Editing an antibody against ribosome-binding factor A

Our starting design is an antibody Fv, modelled with both chains lying against a helical stretch of ribosome-binding factor A from Actinomycetota. Everything here, structures and binding effects alike, is a computed estimate that experiments would have to confirm.

The target: MSEPNQRMRRVNSIVRAILAREVEMLDDARLNLVSITGVDTAPNLRTATVYLSALDMSGIDEVVDTLNSNTHRFQAVLGREVRMKYTPVLTFEADPAVISAERIERLLRDLGEEE

The starting antibody: VH: EVQLQQSGPELVKPGASVKMSCKASGYTFTKSYMHWVKQKPGQGLEWIGYILPGNGDTKYNEKFKGKATLTSDKSSSTAYMELSSLTSEDSAVYYCARNLTLAYWGQGTLVTVSA VL: DIVMTQSPATLSVTPGDRVSLSCRASQSVYNNLHWYRQKSHESPRLLIKYYNKLESGIPSRFSGSGSGSDFTLSINSVEPEDVGVYYCQNNLNGLLTFGSGTKLEIK

Structure prediction before any mutation:
């Protein structure tokens, strides 16, 4: 693997681990079955996108909104615990791969029912 | 597609109560906050409160405690707001809206309080 | 409660003008600042969420900036369809408060 790709994987892994812990520590019942599936931190360390899935993807957009309204807490923890030149501005999103898989499964189920 | 369909206009007398509805479709009703917003003619927006239909949790703007009561019916995917002890100050358009960011709005219910 | 102050109250412009609308919170709301436009006889429409994230389907001439307690909505070339009242809103700690609005009109 190239050296830049390997470095960014390590950054993403560290950020993911800290954020996963902090999401679990939020006292919000809607977050109990939510997991972080990936983190994409920009190489300049100024921004990061955090991807989410849930056991039940219904309501994922409210989970995303809840987490995005708490980015200040997550950024504060990152700033204290990780030595980085910048603390990235976080954006939470539903994992597009999970969204696509559910859409395909729903389409396949609907076609099966018509047979 | 998310749709919020509100009940029709109401003409009511001072001192009475009115209950309006907001029927939701296109998302999982129980997993998203439903907000209510007041707008007097020619004036700005005031947040009334929200309900989480899955467990019935509510939160109210202090100004509307004792005035507004938020409920929901999971089986019909319908949120309700009841306004009590109506006065001319309650004459307004009332909106339902979904999400912490209020990304989806109903068309509004006009309430006119007239002697 | 957090007070949201918008200025100016009314802004009259010519199509093609670049405009900026101000929203100030009485305390820091961090990134929890959202912008809406309400056209006459319509429901409000979300334009920008989390101070600088453009909502899907909103033209790129709209942008948001600021942080903490001072925020700006910019329209880099006003079009006639942009007439309406613009509201900012914060949702910090699950309490939603709107600004008083800025009315944008064409001269």
């Amino acid at each position: 693997m190239s050296e830049p790709n390997q470095r960014m994987r390590r950054v993403n892994s560290i950020v993911r681990a800290i954020l996963a812990r902090e999401v679990e520590m939020l006292d919000d019942a809607r977050l109990n079955l939510v997991s972080i599936t990936g983190v994409d931190t920009a190489p300049n360390l100024r921004t990061a996108t955090v991807y989410l899935s849930a056991l039940d993807m219904s309501g994922i957009d409210e989970v995303v909104d809840t987490l995005n309204s708490n980015t200040h807490r997550f950024q504060a923890v990152l700033g204290r615990e990780v030595r980085m030149k910048y603390t990235p501005v976080l954006t939470f999103e539903a994992d597009p791969a999970v969204i696509s898989a559910e859409r395909i499964e729903r389409l396949l189920r609907d076609l099966g029912e018509e047979e | 597609e998310v749709q919020l369909q509100q009940s029709g206009p109401e003409l009511v007398k001072p001192g009475a109560s009115v209950k309006m509805s907001c029927k939701a479709s296109g998302y999982t009703f129980t997993k998203s906050y439903m907000h209510w917003v007041k707008q007097k003619p020619g004036q700005g927006l005031e947040w009334i409160g929200y309900i989480l239909p899955g467990n019935g949790d509510t939160k109210y703007n202090e100004k509307f405690k004792g005035k507004a009561t938020l409920t929901s019916d999971k089986s019909s995917s319908t949120a309700y707001m009841e306004l009590s002890s109506l006065t001319s100050e309650d004459s307004a358009v009332y909106y339902c809206a979904r999400n912490l960011t209020l990304a989806y709005w109903g068309q509004g219910t006009l309430v006119t309080v007239s002697a | 409660d957090i007070v949201m102050t918008q200025s100016p109250a009314t802004l009259s412009v010519t199509p093609g003008d670049r405009v900026s609308l101000s929203c100030r919170a009485s305390q820091s709301v961090y990134n929890n600042l959202h912008w809406y436009r309400q056209k006459s006889h319509e429901s409000p429409r979300l334009l920008i969420k989390y101070y600088n994230k453009l909502e899907s389907g909103i033209p790129s001439r709209f942008s948001g900036s600021g942080s903490g307690s001072d925020f700006t909505l910019s329209i880099n070339s006003v079009e006639p369809e942009d007439v309406g009242v613009y509201y900012c809103q914060n949702n910090l700690n699950g309490l939603l408060t709107f600004g008083s609005g800025t009315k944008l009109e064409i001269k």

H: marks the heavy chain and L: the light, each numbered sequentially, and residues without a prefix are the target's. The heavy chain meets acidic D61, E62 and D65 on the helix, along with R30 and D56 in nearby loops. The light chain continues across D65, N68, S69, T71 and H72. Each step edits the running best and is compared with it.

We begin by making two changes, L:N32D and L:L92F. The asparagine, in CDR-L1, rests on S69 and hydrogen-bonds to its backbone, while the CDR-L3 leucine only grazes H72. The predicted outcome for binding is a large decline, and we keep the start. The model cannot place this variant reliably. Aspartate cannot donate a hydrogen bond as the amide can, and phenylalanine adds bulk, so either could be responsible.

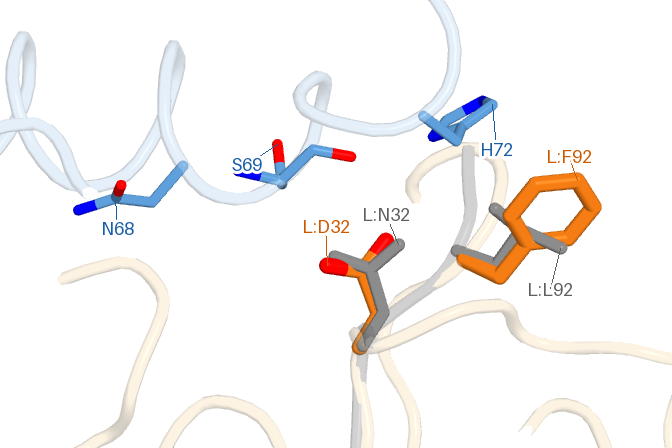
L:N32D and L:L92F near N68, S69 and H72, laid onto the earlier pose, with old side chains gray, new ones orange and target residues blue. Here and below, any dashes link polar atoms that lie close in one sampled model; some don't hold up in repeat predictions, and the text doesn't count them.

Next come H:R98A and L:Y50W. The CDR-H3 arginine forms a salt bridge with D61, and the CDR-L2 tyrosine hydrogen-bonds to D65 while lying against N68 and S69. This pair is predicted to impair binding severely, so we drop it. No dependable pose emerges, perhaps because a charge and a hydroxyl suited to the acidic helix disappear together.

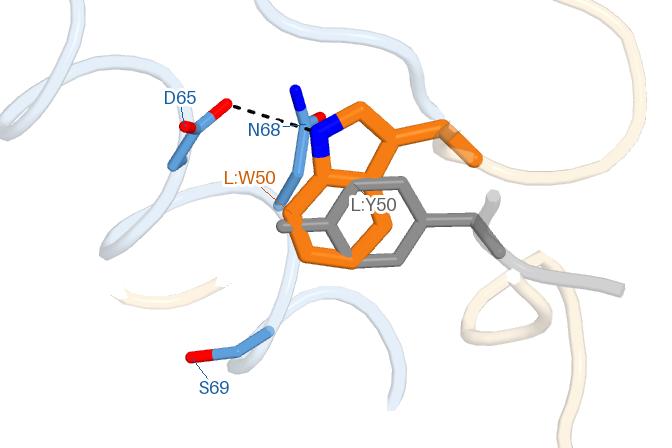
L:Y50W beside D65, N68 and S69.

Now take H:N99R and H:L100E in CDR-H3. The asparagine hydrogen-bonds to D65, and the leucine leans on D65 while its backbone bonds to E62. This variant is expected to bind the target about equally, and the start stays. The arginine forms salt bridges with D61 and D65, but the glutamate hardly reaches D65 or S69. An acid among acids may cancel what the positive charge gains.

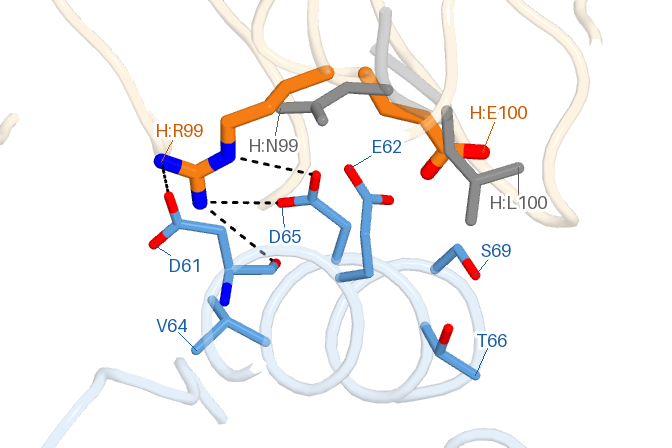
H:N99R and H:L100E near D61, E62, D65 and S69.

The next step pairs H:Y33W with L:L92I. The CDR-H1 tyrosine sits against R30 and E62, bonding to R30 and, through its backbone, to E62. The leucine brushes H72. Predicted affinity turns out far lower, and neither edit stays. Tryptophan may be too large here, but without a trustworthy pose we cannot clear the isoleucine.

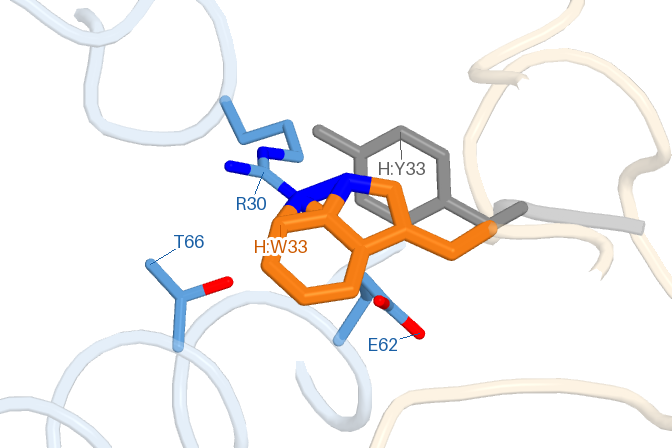
H:Y33W beside R30, E62 and T66.

Back in CDR-H3, we make H:L100N and H:T101S. The leucine contacts E62 and D65, and the threonine only skims D65. The computed outcome is a steep decline, so the start remains our running best. Again the complex is poorly defined. Both edits remove nonpolar surface, which might help seat the loop.

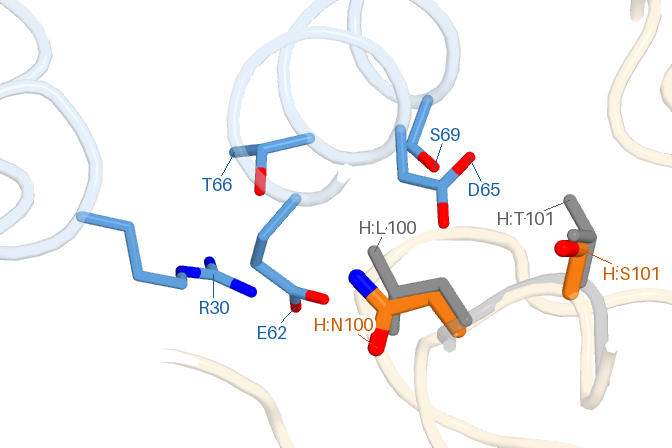
H:L100N and H:T101S near E62, D65 and S69.

Then we try L:N31Q and L:G94E. The CDR-L1 asparagine hydrogen-bonds to T71 and the N68 backbone, while the CDR-L3 glycine has no lasting contact. The pair is predicted to improve binding, and this variant becomes the running best. The longer glutamine bonds to T71 and Q75, and the glutamate forms a salt bridge with R30. Extra reach and charge pairing are both plausible reasons, and we cannot divide the credit.

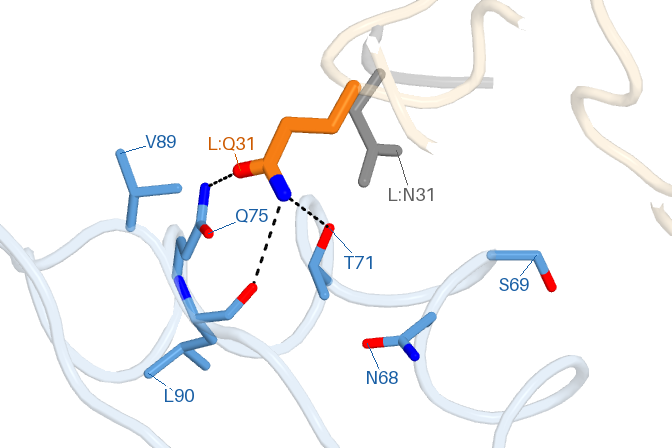
L:N31Q among N68, T71, Q75 and V89.

On that design we make H:N99R alone, replacing an asparagine that now only brushes E62 and D65. The variant is predicted to bind better, and we carry it forward. Arginine lies along D61, bonds to its backbone and forms salt bridges with D61 and D65. That apparently outweighs the hydrogen bonds lost from H:Y33 to R30 and from L:Y50 to the D65 backbone. It also suggests that H:L100E masked a benefit earlier, though the background differed.

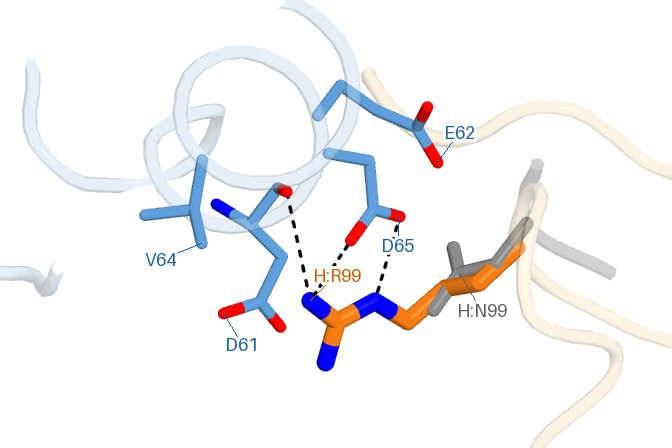
H:N99R beside D61, E62 and D65.

Now consider H:S32K and H:R98K. The CDR-H1 serine hydrogen-bonds to E62, and the arginine pairs with D61. Modelled affinity turns out lower, so we set both aside. The pose shifts, with H:K32 touching E62 and bonding to the S58 backbone, and H:K98 finding no stable partner. Positive charge seems to need the right geometry too.

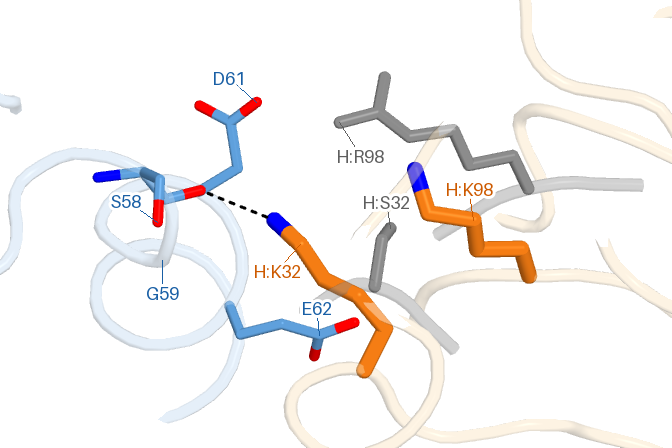
H:S32K and H:R98K near S58, G59, D61 and E62.

We make a single change, L:N32A, to the residue that rests on S69 and bonds to its backbone. The expected outcome is a decline, and the asparagine stays. Alanine scarcely reaches S69, and H:R99 loses its bond to the D61 backbone. The amide likely matters as a donor, which would also fit the earlier aspartate result.

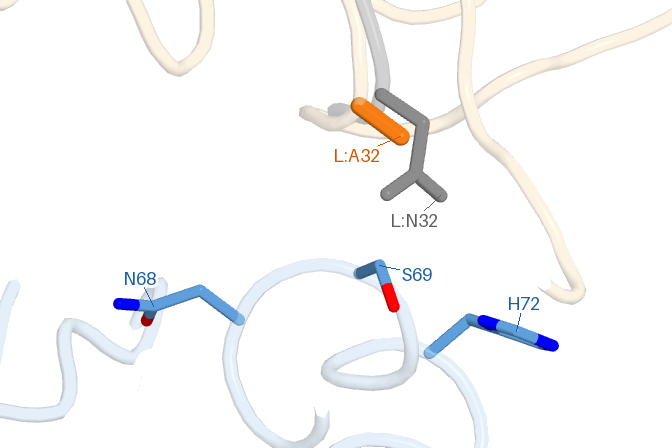
L:N32A near N68, S69 and H72.

Next are H:L100E and L:Y30E, replacing the leucine against D65 and the CDR-L1 tyrosine against H72. Together they are expected to impair binding greatly, and we keep neither. The model finds no convincing arrangement. H:L100E was tolerated beside H:R99 before, so suspicion falls on losing the ring or accumulating negative charge.

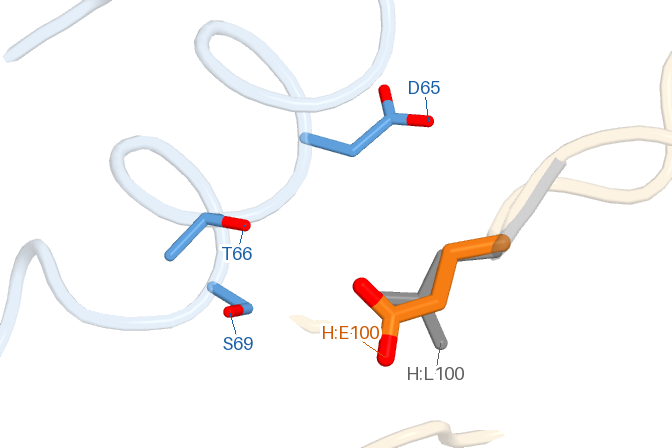
H:L100E near D65, T66 and S69, laid onto the earlier pose.

With H:R99G we remove the side chain bridging D61 and D65. This variant is predicted to bind far worse, so arginine stays. Glycine only grazes E62, and new hydrogen bonds elsewhere, including L:Y50 to D65, evidently cannot replace the salt bridges. The loop may also become more flexible.

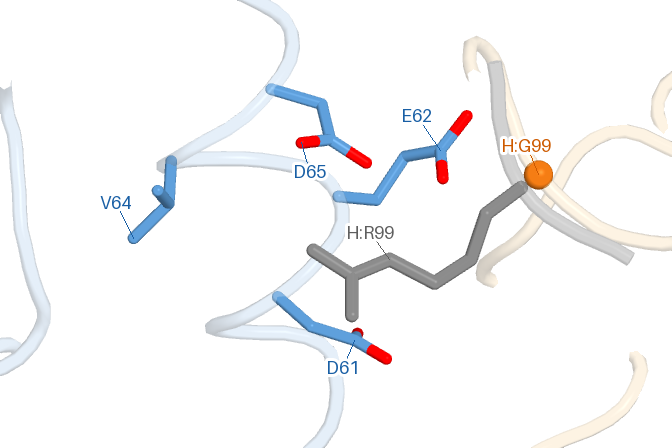
H:R99G near D61, E62 and D65.

Then come H:L100G and H:T101S, where the leucine presses on D65 and the threonine skims it. Predicted affinity turns out lower, and the running best holds. Glycine bonds to D65 through its backbone and serine remains marginal, while H:R98 loses its salt bridge with D61. The trimmed loop may position its arginines less well.

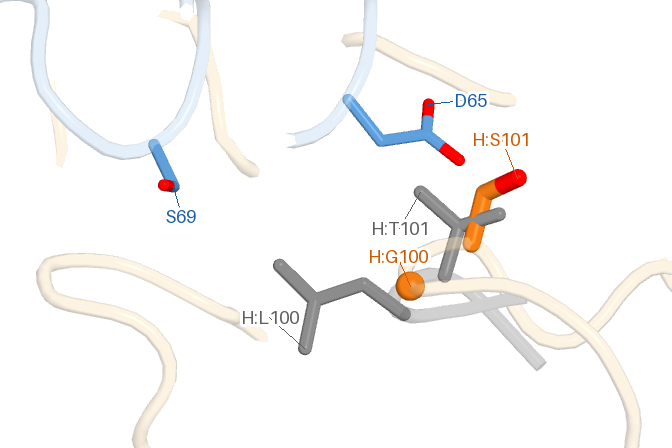
H:L100G and H:T101S beside D65 and S69.

We now make L:Y30N and L:Y51T. The first tyrosine lies against H72, and the second, in CDR-L2, brushes V89. The modelled outcome is a decline, so both tyrosines stay. Asparagine bonds to T71 and touches V89, threonine makes no persistent contact, and the pose moves, costing H:K31 its salt bridge with D56. One or both rings may help keep the antibody aligned.

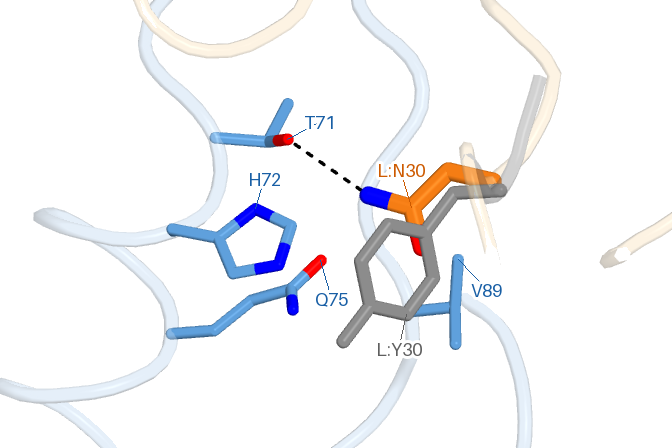
L:Y30N near T71, H72, Q75 and V89, with the old binder laid onto the new pose.

H:R99Y puts a ring in place of the arginine paired with D61 and D65. It is predicted to impair binding badly, and we discard it. Tyrosine touches and hydrogen-bonds to D61 but makes no salt bridge, and H:R98 loses its own. Since asparagine, glycine and tyrosine all trail arginine, a long, positive side chain is the likely requirement.

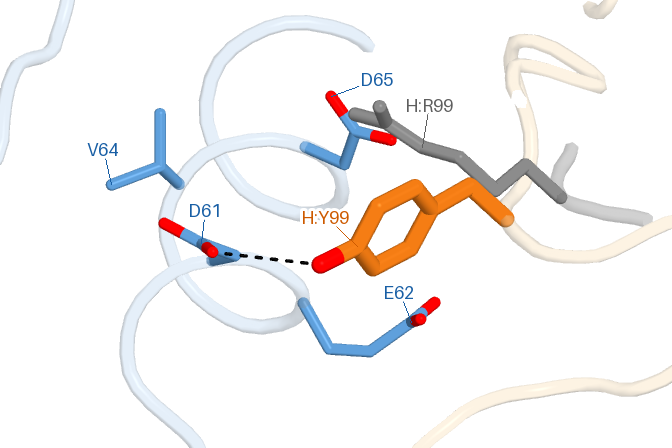
H:R99Y beside D61, E62 and D65.

Now take H:Y33I, where the tyrosine lies against R30 and E62 with a backbone bond to E62. The variant is expected to bind about equally, leaving the running best unchanged. Isoleucine keeps the E62 contacts, and H:L52 takes over against R30. So position H:33 seems not to need a ring.

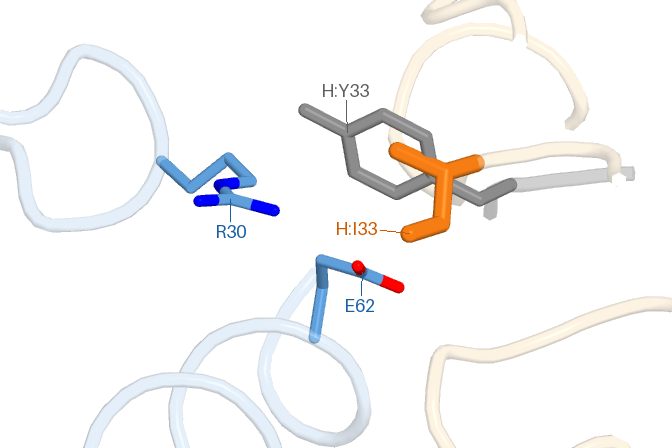
H:Y33I beside R30 and E62.

We pair H:Y33S with H:L52Y, replacing that same tyrosine and a CDR-H2 leucine with no consistent target contact. Computed affinity turns out higher, and we adopt both. Serine keeps the backbone bond to E62 and adds one from its hydroxyl. H:Y52 covers R30 and E62, and H:Y50 now bonds to R30, although H:S32 loses its bond to E62. The small residue may make room for the new ring, but neither edit is tested alone.

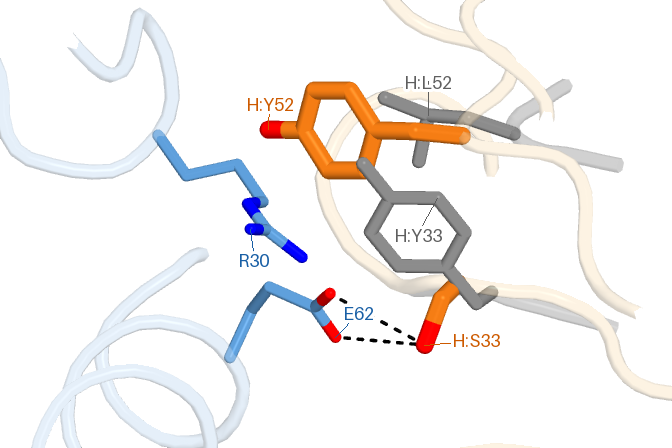
H:Y33S and H:L52Y beside R30 and E62.

That gives the best design overall, carrying H:Y33S, H:L52Y, H:N99R, L:N31Q and L:G94E. Its interface is modelled with confidence, and it is predicted to bind far better than the start.

The final antibody: VH: EVQLQQSGPELVKPGASVKMSCKASGYTFTKSSMHWVKQKPGQGLEWIGYIYPGNGDTKYNEKFKGKATLTSDKSSSTAYMELSSLTSEDSAVYYCARRLTLAYWGQGTLVTVSA VL: DIVMTQSPATLSVTPGDRVSLSCRASQSVYQNLHWYRQKSHESPRLLIKYYNKLESGIPSRFSGSGSGSDFTLSINSVEPEDVGVYYCQNNLNELLTFGSGTKLEIK

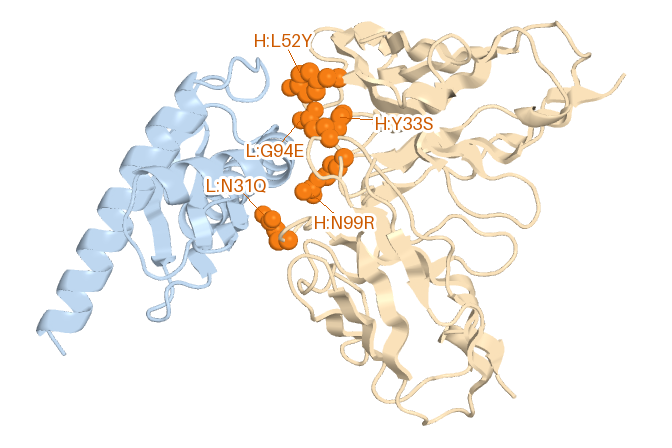
The final complex, with the target pale blue, the binder pale orange and side chains that differ from the start as orange spheres.

So what does this target want? The predictions favor arginines facing the acidic helix, most clearly H:R99 between D61 and D65, with H:R98 beside D61 and H:L100 against D65. Around E62 and R30, they favor a small hydroxyl at H:S33 combined with a ring at H:Y52. The best model also pairs L:E94 with R30, H:K31 with D56 and L:K53 with E93.

Along the rest of the helix, they favor neutral hydrogen-bond donors, L:Q31 and L:N32, around N68 and T71, with L:Y50 at D65 and L:Y30 against H72. They argue against uncharged replacements for H:R99 and against cutting L:N32 down to alanine. More tentatively, since these edits came in pairs, they advise against acids facing the helix, tryptophan at H:33 or L:50, replacing H:R98, and trimming H:L100 and H:T101.